# Fitting a minibinder to a leucine-rich patch on KdsD

A surface that mixes exposed leucines with charged side chains poses a chemical problem: a binder has to cover the greasy parts without stranding polar groups away from water. The site here, on the gammaproteobacterial arabinose 5-phosphate isomerase KdsD, is such a surface, built mainly from helices and a loop. All structures and binding effects below are computed from models, not measured.

Target sequence: MLLRVSDLMHQGDRLPRVASGSPLRDALLEITRQGLGFTCVVDPDDRLVGVYTDGDLRRTLDQHADLSGLKVDDVMTAPGKRISPDTLAAEAVRIMEDNRITALAVVDDEGHPVGALHMHDLLASGVI

Starting minibinder, 69 residues: SEEEEVAEYIVEVFRDRDYDEDQIRNMIVNLAEILGGDPEKAASIFKRNMPGADDEEVEEILERIKRRQ

Predicted structure:
């Protein structure tokens, strides 16, 4: 039996997201609330436009002395790596390794976030 | 509080790298803004989450911040 991303992903209320144009502070709050080390950034049609991650925060701290005026869009990774719910879990591992990331947004065919996958989920499942 | 959780998260990300005194000052100012403009609380959270930090250096930085504000 081959595991797919949809078998492992966080969904519904466990899907970290903030609106495009949000203050950076709101993205950081969503990240801490959901505990996955990242958040999706979505437009008014609920389409993924980017992601904000631990790595983005490290770069933000390196590049900006003052965070108070920043919107998440100013500092996020756009368009951000994304995968389908139908993606094999092993392929998700390869994508994370190749891009040096520990979490991925999962989007449907129309670009709406439907899940979030963290490397810990892959470890817990035994894929790696 | 939620603001304290965000401040702690920022410090966790910050402590994984090398930093200088200017970066520490900038961090405490940013934490203070998140905490409603409270640099003393910011310095306290910074020290609590940076066990290798020099408490006297952080207090000197805090006093400089307070004099400017």

The binder's first helix lies across target Leu28, Leu29, Leu57 and Leu61, while its second meets the target loop from Ala65 to Ser68. Target residues are always labelled as such; all others belong to the binder. Each mutant is made from, and compared with, the best design so far, called the incumbent.

## The periphery and the target loop

The first mutant combines Ala32→Ser in the second helix with Ala53→Val in a loop. Neither alanine has a lasting contact with the target. If these replacements are made, predicted binding is comparable, and the starting design stays. The new side chains also stay clear of the target, which probably explains the indifference. A hydrogen bond appears between the Ile34 backbone and target Arg25, without evident benefit.

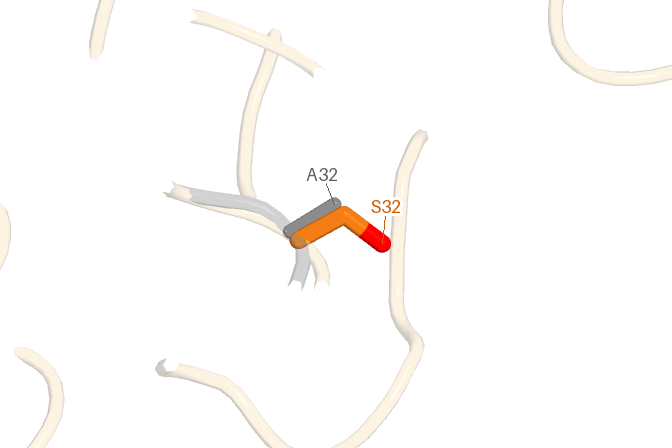
Ala32→Ser, with no target residue near enough to draw; close-ups show old side chains in gray, new ones in orange and target residues in blue. Only one of the repeated predictions is pictured each time, with dashes for its possible hydrogen bonds; only those that persist from model to model count as bonds in the text.

Next come Glu5→Leu and Asn30→Ile. Glu5, in the first helix, only grazes target Thr32. Asn30, in the second, hydrogen-bonds to the backbone of target Ala65 and Leu67 and rests against that leucine. The computed verdict is strongly detrimental. Ile30 touches both loop residues, but its hydrocarbon side chain cannot form hydrogen bonds, a likely cost. Tyr9 also loses target Leu28 and Thr32.

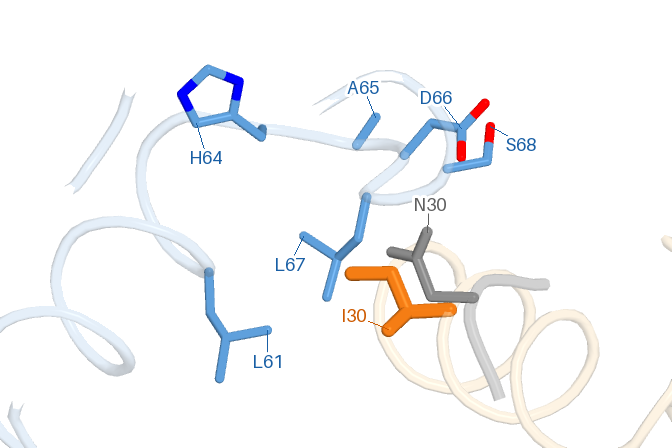
Asn30→Ile beside target Leu61, Ala65, Asp66 and Leu67.

## The helical face and its neighbors

Val6→Ala and Phe14→Trp alter the first helix, where Val6 covers target Leu28 and Leu29 and Phe14 meets target Leu61. Looking at this pair, the predicted verdict is very unfavorable. The binder shifts: Ala6 meets target Thr32 instead, Trp14 adds target Leu57, and Tyr9 loses packing and its hydrogen bond to target Asp54. Shrinking one end of the face while enlarging the other may tip the helix.

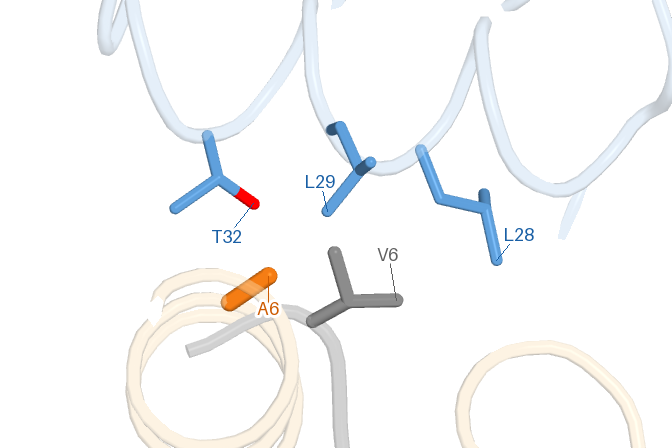
Val6→Ala with target Leu28, Leu29 and Thr32.

Glu5→Asp and Asn30→Val revisit the light touch on target Thr32 and the hydrogen bonds to the target loop. The modelled effect is unfavorable for binding. Asp5 remains marginal, Val30 lies against target Leu61 and Leu67, and Tyr9 loses target Leu28. As with isoleucine, nonpolar contact seems a poor substitute for an amide that pairs with backbone.

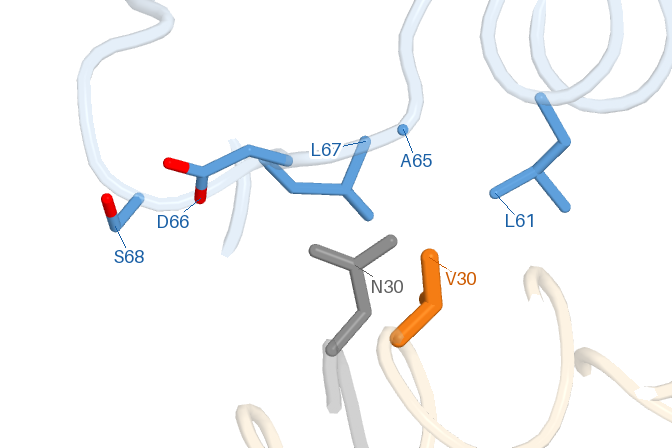
Asn30→Val near target Leu61, Ala65 and Leu67.

Glu2→Asp shortens a first-helix side chain lying against target Leu29, and Phe14→Leu removes the ring beside target Leu61. Carrying both, the binder is predicted to be weaker than the incumbent. Asp2 keeps its partner and Leu14 touches target Arg58 and Leu61, but Ile10 and Met27 both lose target Leu61. Packing around that leucine may have loosened, though neither replacement is tested alone.

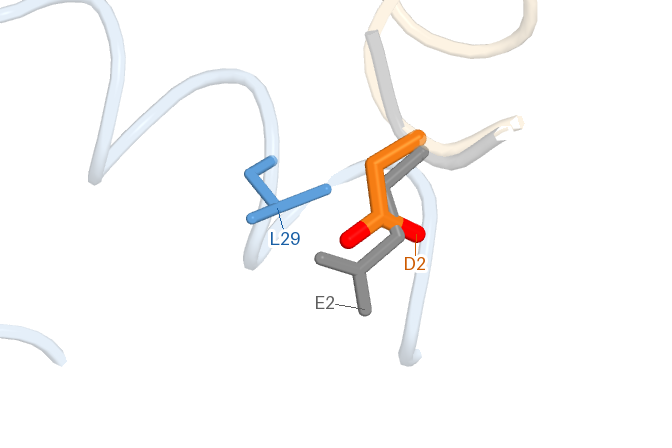
Glu2→Asp next to target Leu29.

Glu5→Gln comes with Tyr9→Asn. While Glu5 is peripheral, Tyr9 reaches from the first helix to target Leu28, Ile31, Thr32, Asp54 and Leu57, and hydrogen-bonds to the aspartate. If both replacements are made, binding is expected to be far poorer. Gln5 still skims target Thr32, and Asn9 only brushes target Ile31, Thr32 and Asp54. Asparagine is presumably too short and polar to fill the ring's place.

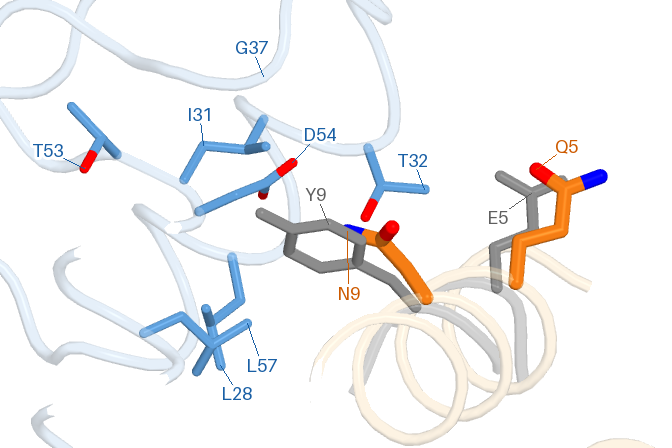
Tyr9→Asn and Glu5→Gln with target Leu28, Ile31, Thr32, Asp54 and Leu57.

Glu2→Gln and Asn26→Tyr change the contact with target Leu29 and a second-helix contact with target Ala65. The computed verdict is detrimental. Gln2 makes only glancing contact with target Leu29 and Arg33, and Tyr26 finds no new partner despite its size. Removing a negative charge near an arginine may contribute, but the contacts do not settle the cause.

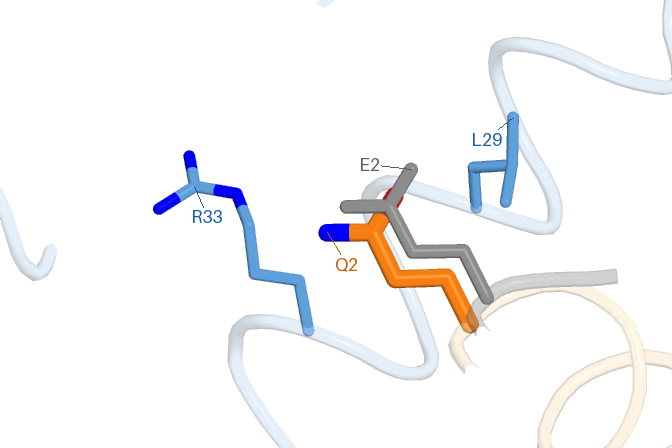
Glu2→Gln near target Leu29 and Arg33.

Phe14→Met replaces the ring at target Leu61, and Glu33→Arg reverses a second-helix charge that sits near target Asp66 and hydrogen-bonds to target Ser68. For this pair, the binding prediction is unfavorable. Arg33 forms a salt bridge with target Asp66, and Met14 touches target Arg58 and Leu61. However, the serine hydrogen bond goes, Asn26 leaves target Ala65, and Met27 leaves target Leu61. These losses may outweigh the attractive charge pair.

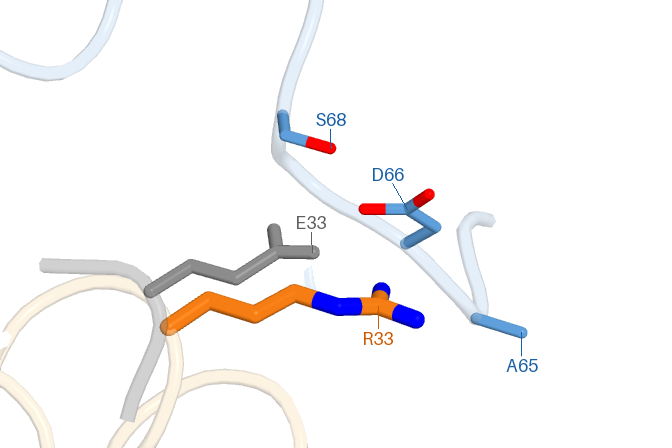
Glu33→Arg with target Ala65, Asp66 and Ser68.

## Around target Leu57 and Arg58

Glu5→Ala trims the side chain skirting target Thr32, while Val13→Ile enlarges a first-helix residue touching target Leu57 and Arg58. The predicted effect is favorable for binding, and this mutant becomes the incumbent, with both replacements carried forward. Ile13 keeps valine's partners and adds target Asp54 and Leu61; Ala5 stays marginal. The extra carbon probably fills spare room, although alanine's preference for helices could also help.

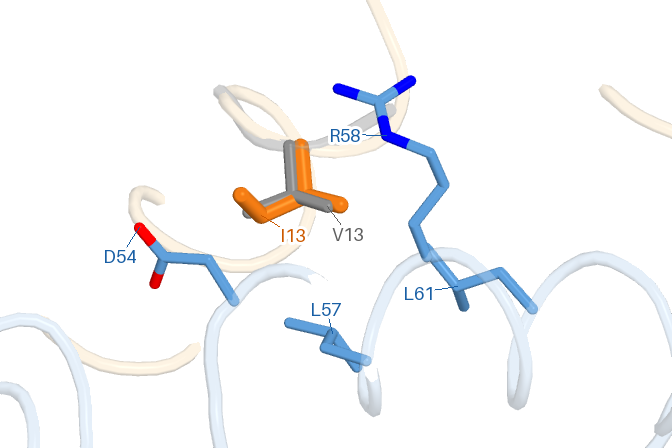
Val13→Ile among target Asp54, Leu57, Arg58 and Leu61.

Tyr9→Leu and Ile10→Leu change neighbors: the tyrosine bonded to target Asp54 and the isoleucine between target Leu28 and Leu61. Carrying them, the binder is predicted to be much weaker than the incumbent. Leu9 retains only target Thr32 and Leu57, Leu10 meets just target Leu57, and Glu2 loses its partners. Given the Asn9 mutant, the missing ring and hydroxyl are the likelier cause.

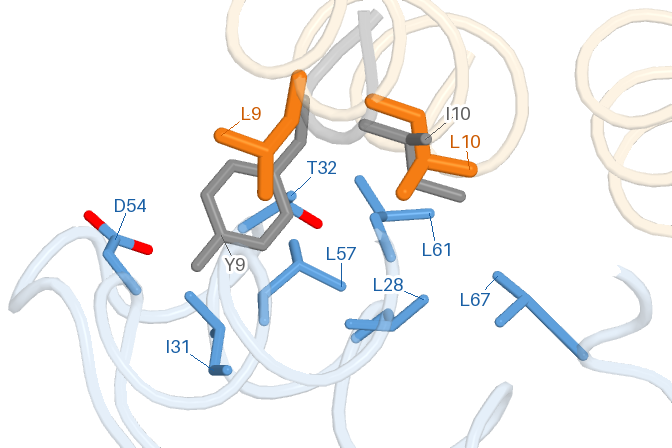
Tyr9→Leu and Ile10→Leu with target Leu28, Thr32, Asp54, Leu57 and Leu61.

## The flanks and the leucine patch

Glu2→Pro and Arg17→Ser act at opposite ends of the first helix. In the incumbent, Glu2 touches target Leu29 and forms a salt bridge with target Arg33, while Arg17, in the following loop, pairs with target Asp62. The computed verdict is strongly detrimental. Both bridges vanish, the binder moves, and Tyr9 loses target Leu28, Ile31 and Leu57. The charge pairs may hold the helix in register.

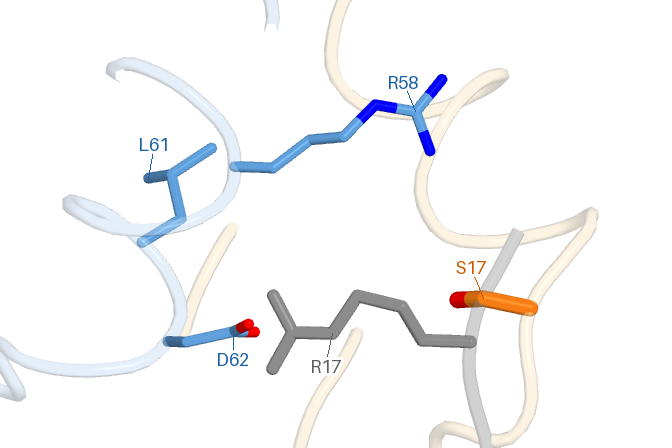
Arg17→Ser near target Arg58, Leu61 and Asp62.

Val6→Trp is paired with Asn26→Met. Val6 sits against target Leu28 and Leu29, whereas Asn26 now only grazes target Ala65. With these replacements, the predicted verdict is very unfavorable. The modelling finds no reliable placement for the binder, so there are no new contacts to interpret. Tryptophan may be too bulky for valine's space, but that is conjecture.

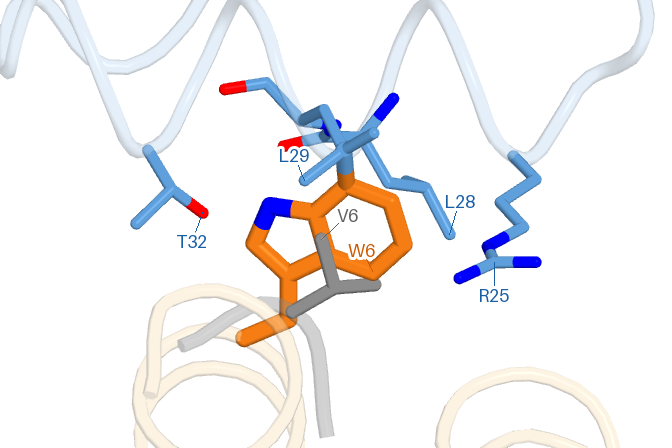
Val6→Trp with target Arg25, Leu28, Leu29 and Thr32.

Phe14→Met returns, now with Asn30→Glu. Phe14 touches target Leu61 only lightly in this incumbent, and Asn30 still bonds to the target loop. Binding is expected to be far poorer for this mutant. Met14 keeps the light contact, but Glu30 loses the backbone hydrogen bonds and lies against target Asp66. Repulsion between the acids plausibly compounds the loss of the amide.

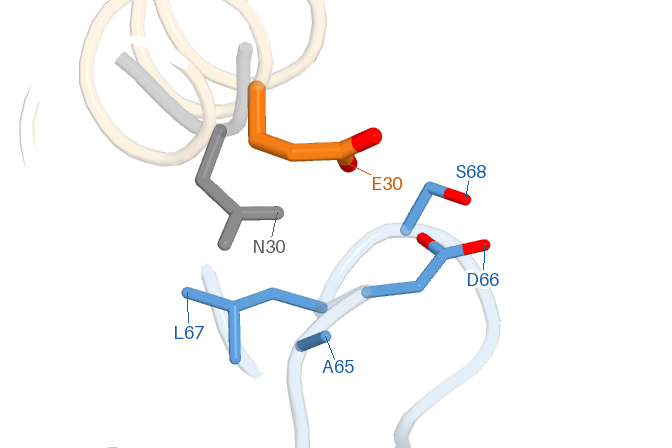
Asn30→Glu beside target Ala65, Asp66, Leu67 and Ser68.

Ile10→Leu is now combined with Asn26→Asp. Ile10 contacts target Leu28 and Leu61, and Asn26 skims target Ala65. The modelled effect is favorable for binding, and both replacements pass into a new incumbent. Leu10 keeps target Leu28 and trades target Leu61 for Leu57 and Leu67. Asp26 settles against target Ala65, and Arg17 gains target Arg58. With Tyr9 present, leucine's different branching may fit the patch better, though Asp26 could share the credit. A replacement seen earlier in a losing pair can thus belong to a winning one.

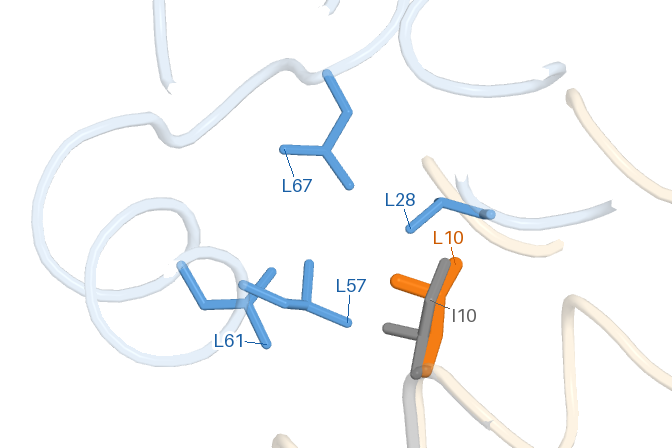
Ile10→Leu among target Leu28, Leu57, Leu61 and Leu67.

## Polar contacts around the central face

Arg17→Leu accompanies Glu33→Thr. Arg17 lies along target Arg58, Leu61 and Asp62, forming a salt bridge with the last, while Glu33 sits near the like-charged target Asp66. Carrying these replacements, the binder is predicted to be much weaker than the incumbent. Leu17 keeps only target Arg58, Thr33 brushes target Ser68, and the binder shifts, taking Val6 and Tyr9 off target Leu28. Easing one repulsion apparently cannot repay the loss of the arginine.

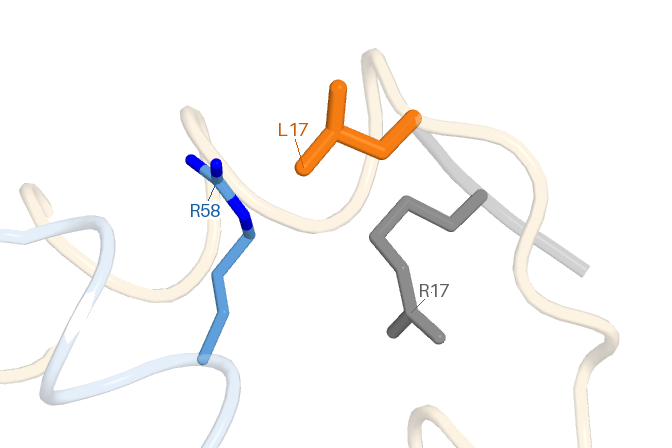
Arg17→Leu beside target Arg58, with the old binder laid onto the new pose.

Tyr9→Ser and Glu33→Gln replace the broadly contacting ring and neutralize the acid near target Asp66. If both are made, predicted binding is far poorer. Gln33 meets target Ser68 and makes a backbone hydrogen bond to target Arg25, but Ser9 holds no lasting contact. Leu10 loses target Leu67, and Phe14 loses target Leu61. A hydroxyl seems of little use without the ring that delivers it.

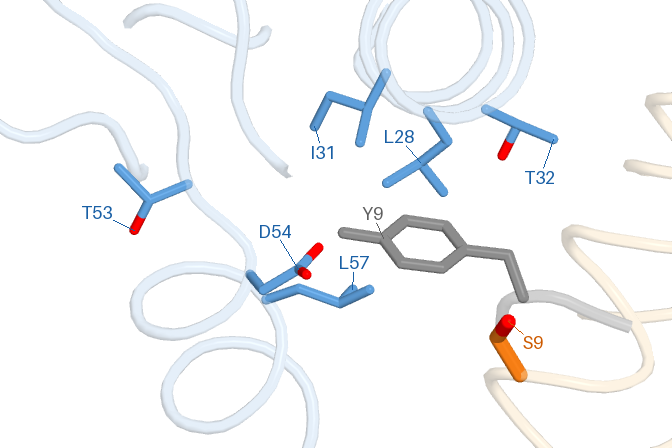
Tyr9→Ser with target Leu28, Ile31, Thr32, Asp54 and Leu57.

Leu10→Ala and Arg17→His change the residue amid target Leu28, Leu57 and Leu67 and the partner of target Asp62. The computed verdict is strongly detrimental. Ala10 scarcely reaches target Leu57 and Leu61, His17 touches only target Arg58, and Tyr9 sheds contacts as the binder moves. Lost packing and a lost salt bridge probably both matter; new contacts from Tyr19 do not compensate.

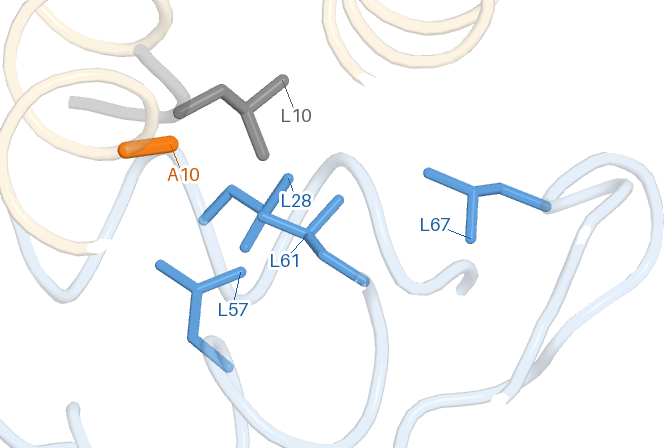
Leu10→Ala among target Leu28, Leu57, Leu61 and Leu67.

Glu2→Phe and Asp16→Leu exchange first-helix acids for hydrophobic residues. Glu2 contacts target Leu29 and pairs with target Arg33, while Asp16 just reaches target Arg58. Looking at this mutant, the predicted verdict is very unfavorable. No dependable bound arrangement emerges, so contacts cannot explain the result. Removing negative charge near the target's arginines is one possible cause.

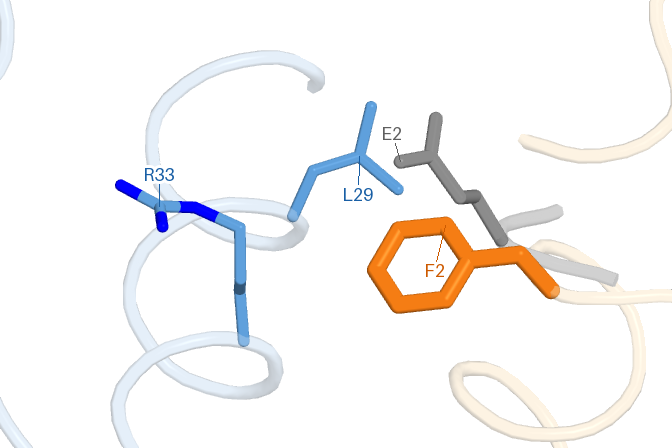
Glu2→Phe near target Leu29 and Arg33.

## What this surface asks of a binder

The best design overall carries Glu5→Ala, Ile10→Leu, Val13→Ile and Asn26→Asp. It is predicted to bind better than the start, and its interface is modelled with confidence.

Final sequence: SEEEAVAEYLVEIFRDRDYDEDQIRDMIVNLAEILGGDPEKAASIFKRNMPGADDEEVEEILERIKRRQ

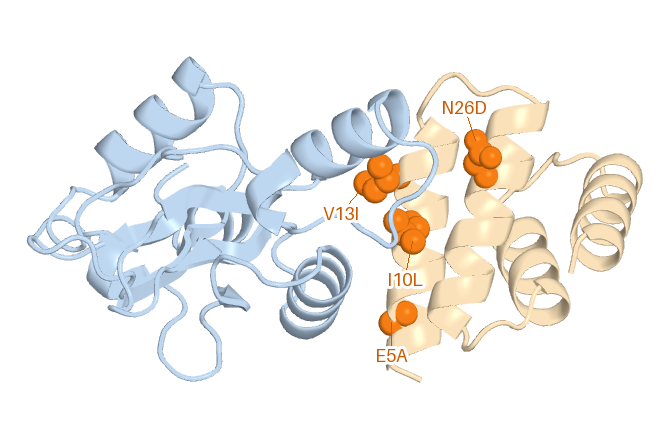
The final complex, with the target pale blue, the binder pale orange and side chains that differ from the start as orange spheres.

The predictions favor a closely fitted hydrophobic face on the first helix. Tyr9 supplies a broad ring and a hydrogen bond to target Asp54, compact Val6 covers target Leu28 and Leu29, and Leu10 and Ile13 provide medium-sized aliphatic groups around target Leu57. Phe14 and Met27 complete the cover over target Leu61. Both gains involve modest reshaping of this face, each alongside a peripheral replacement whose share is unknown.

Around that face, the predictions favor specific polar partners: the Asn30 amide for the backbone of target Ala65 and Leu67, Arg17 for target Asp62, and Glu2 for target Arg33. Glu3 also pairs with target Arg25, though it is never varied.

Because replacements come in pairs, the firmest warnings are those that recur: every mutant that gives up Glu2, Tyr9, Phe14, Arg17 or Asn30 is predicted to bind worse. The models also argue against shrinking or greatly enlarging Val6, cutting Leu10 back to alanine, and placing an acid at position 30 beside target Asp66.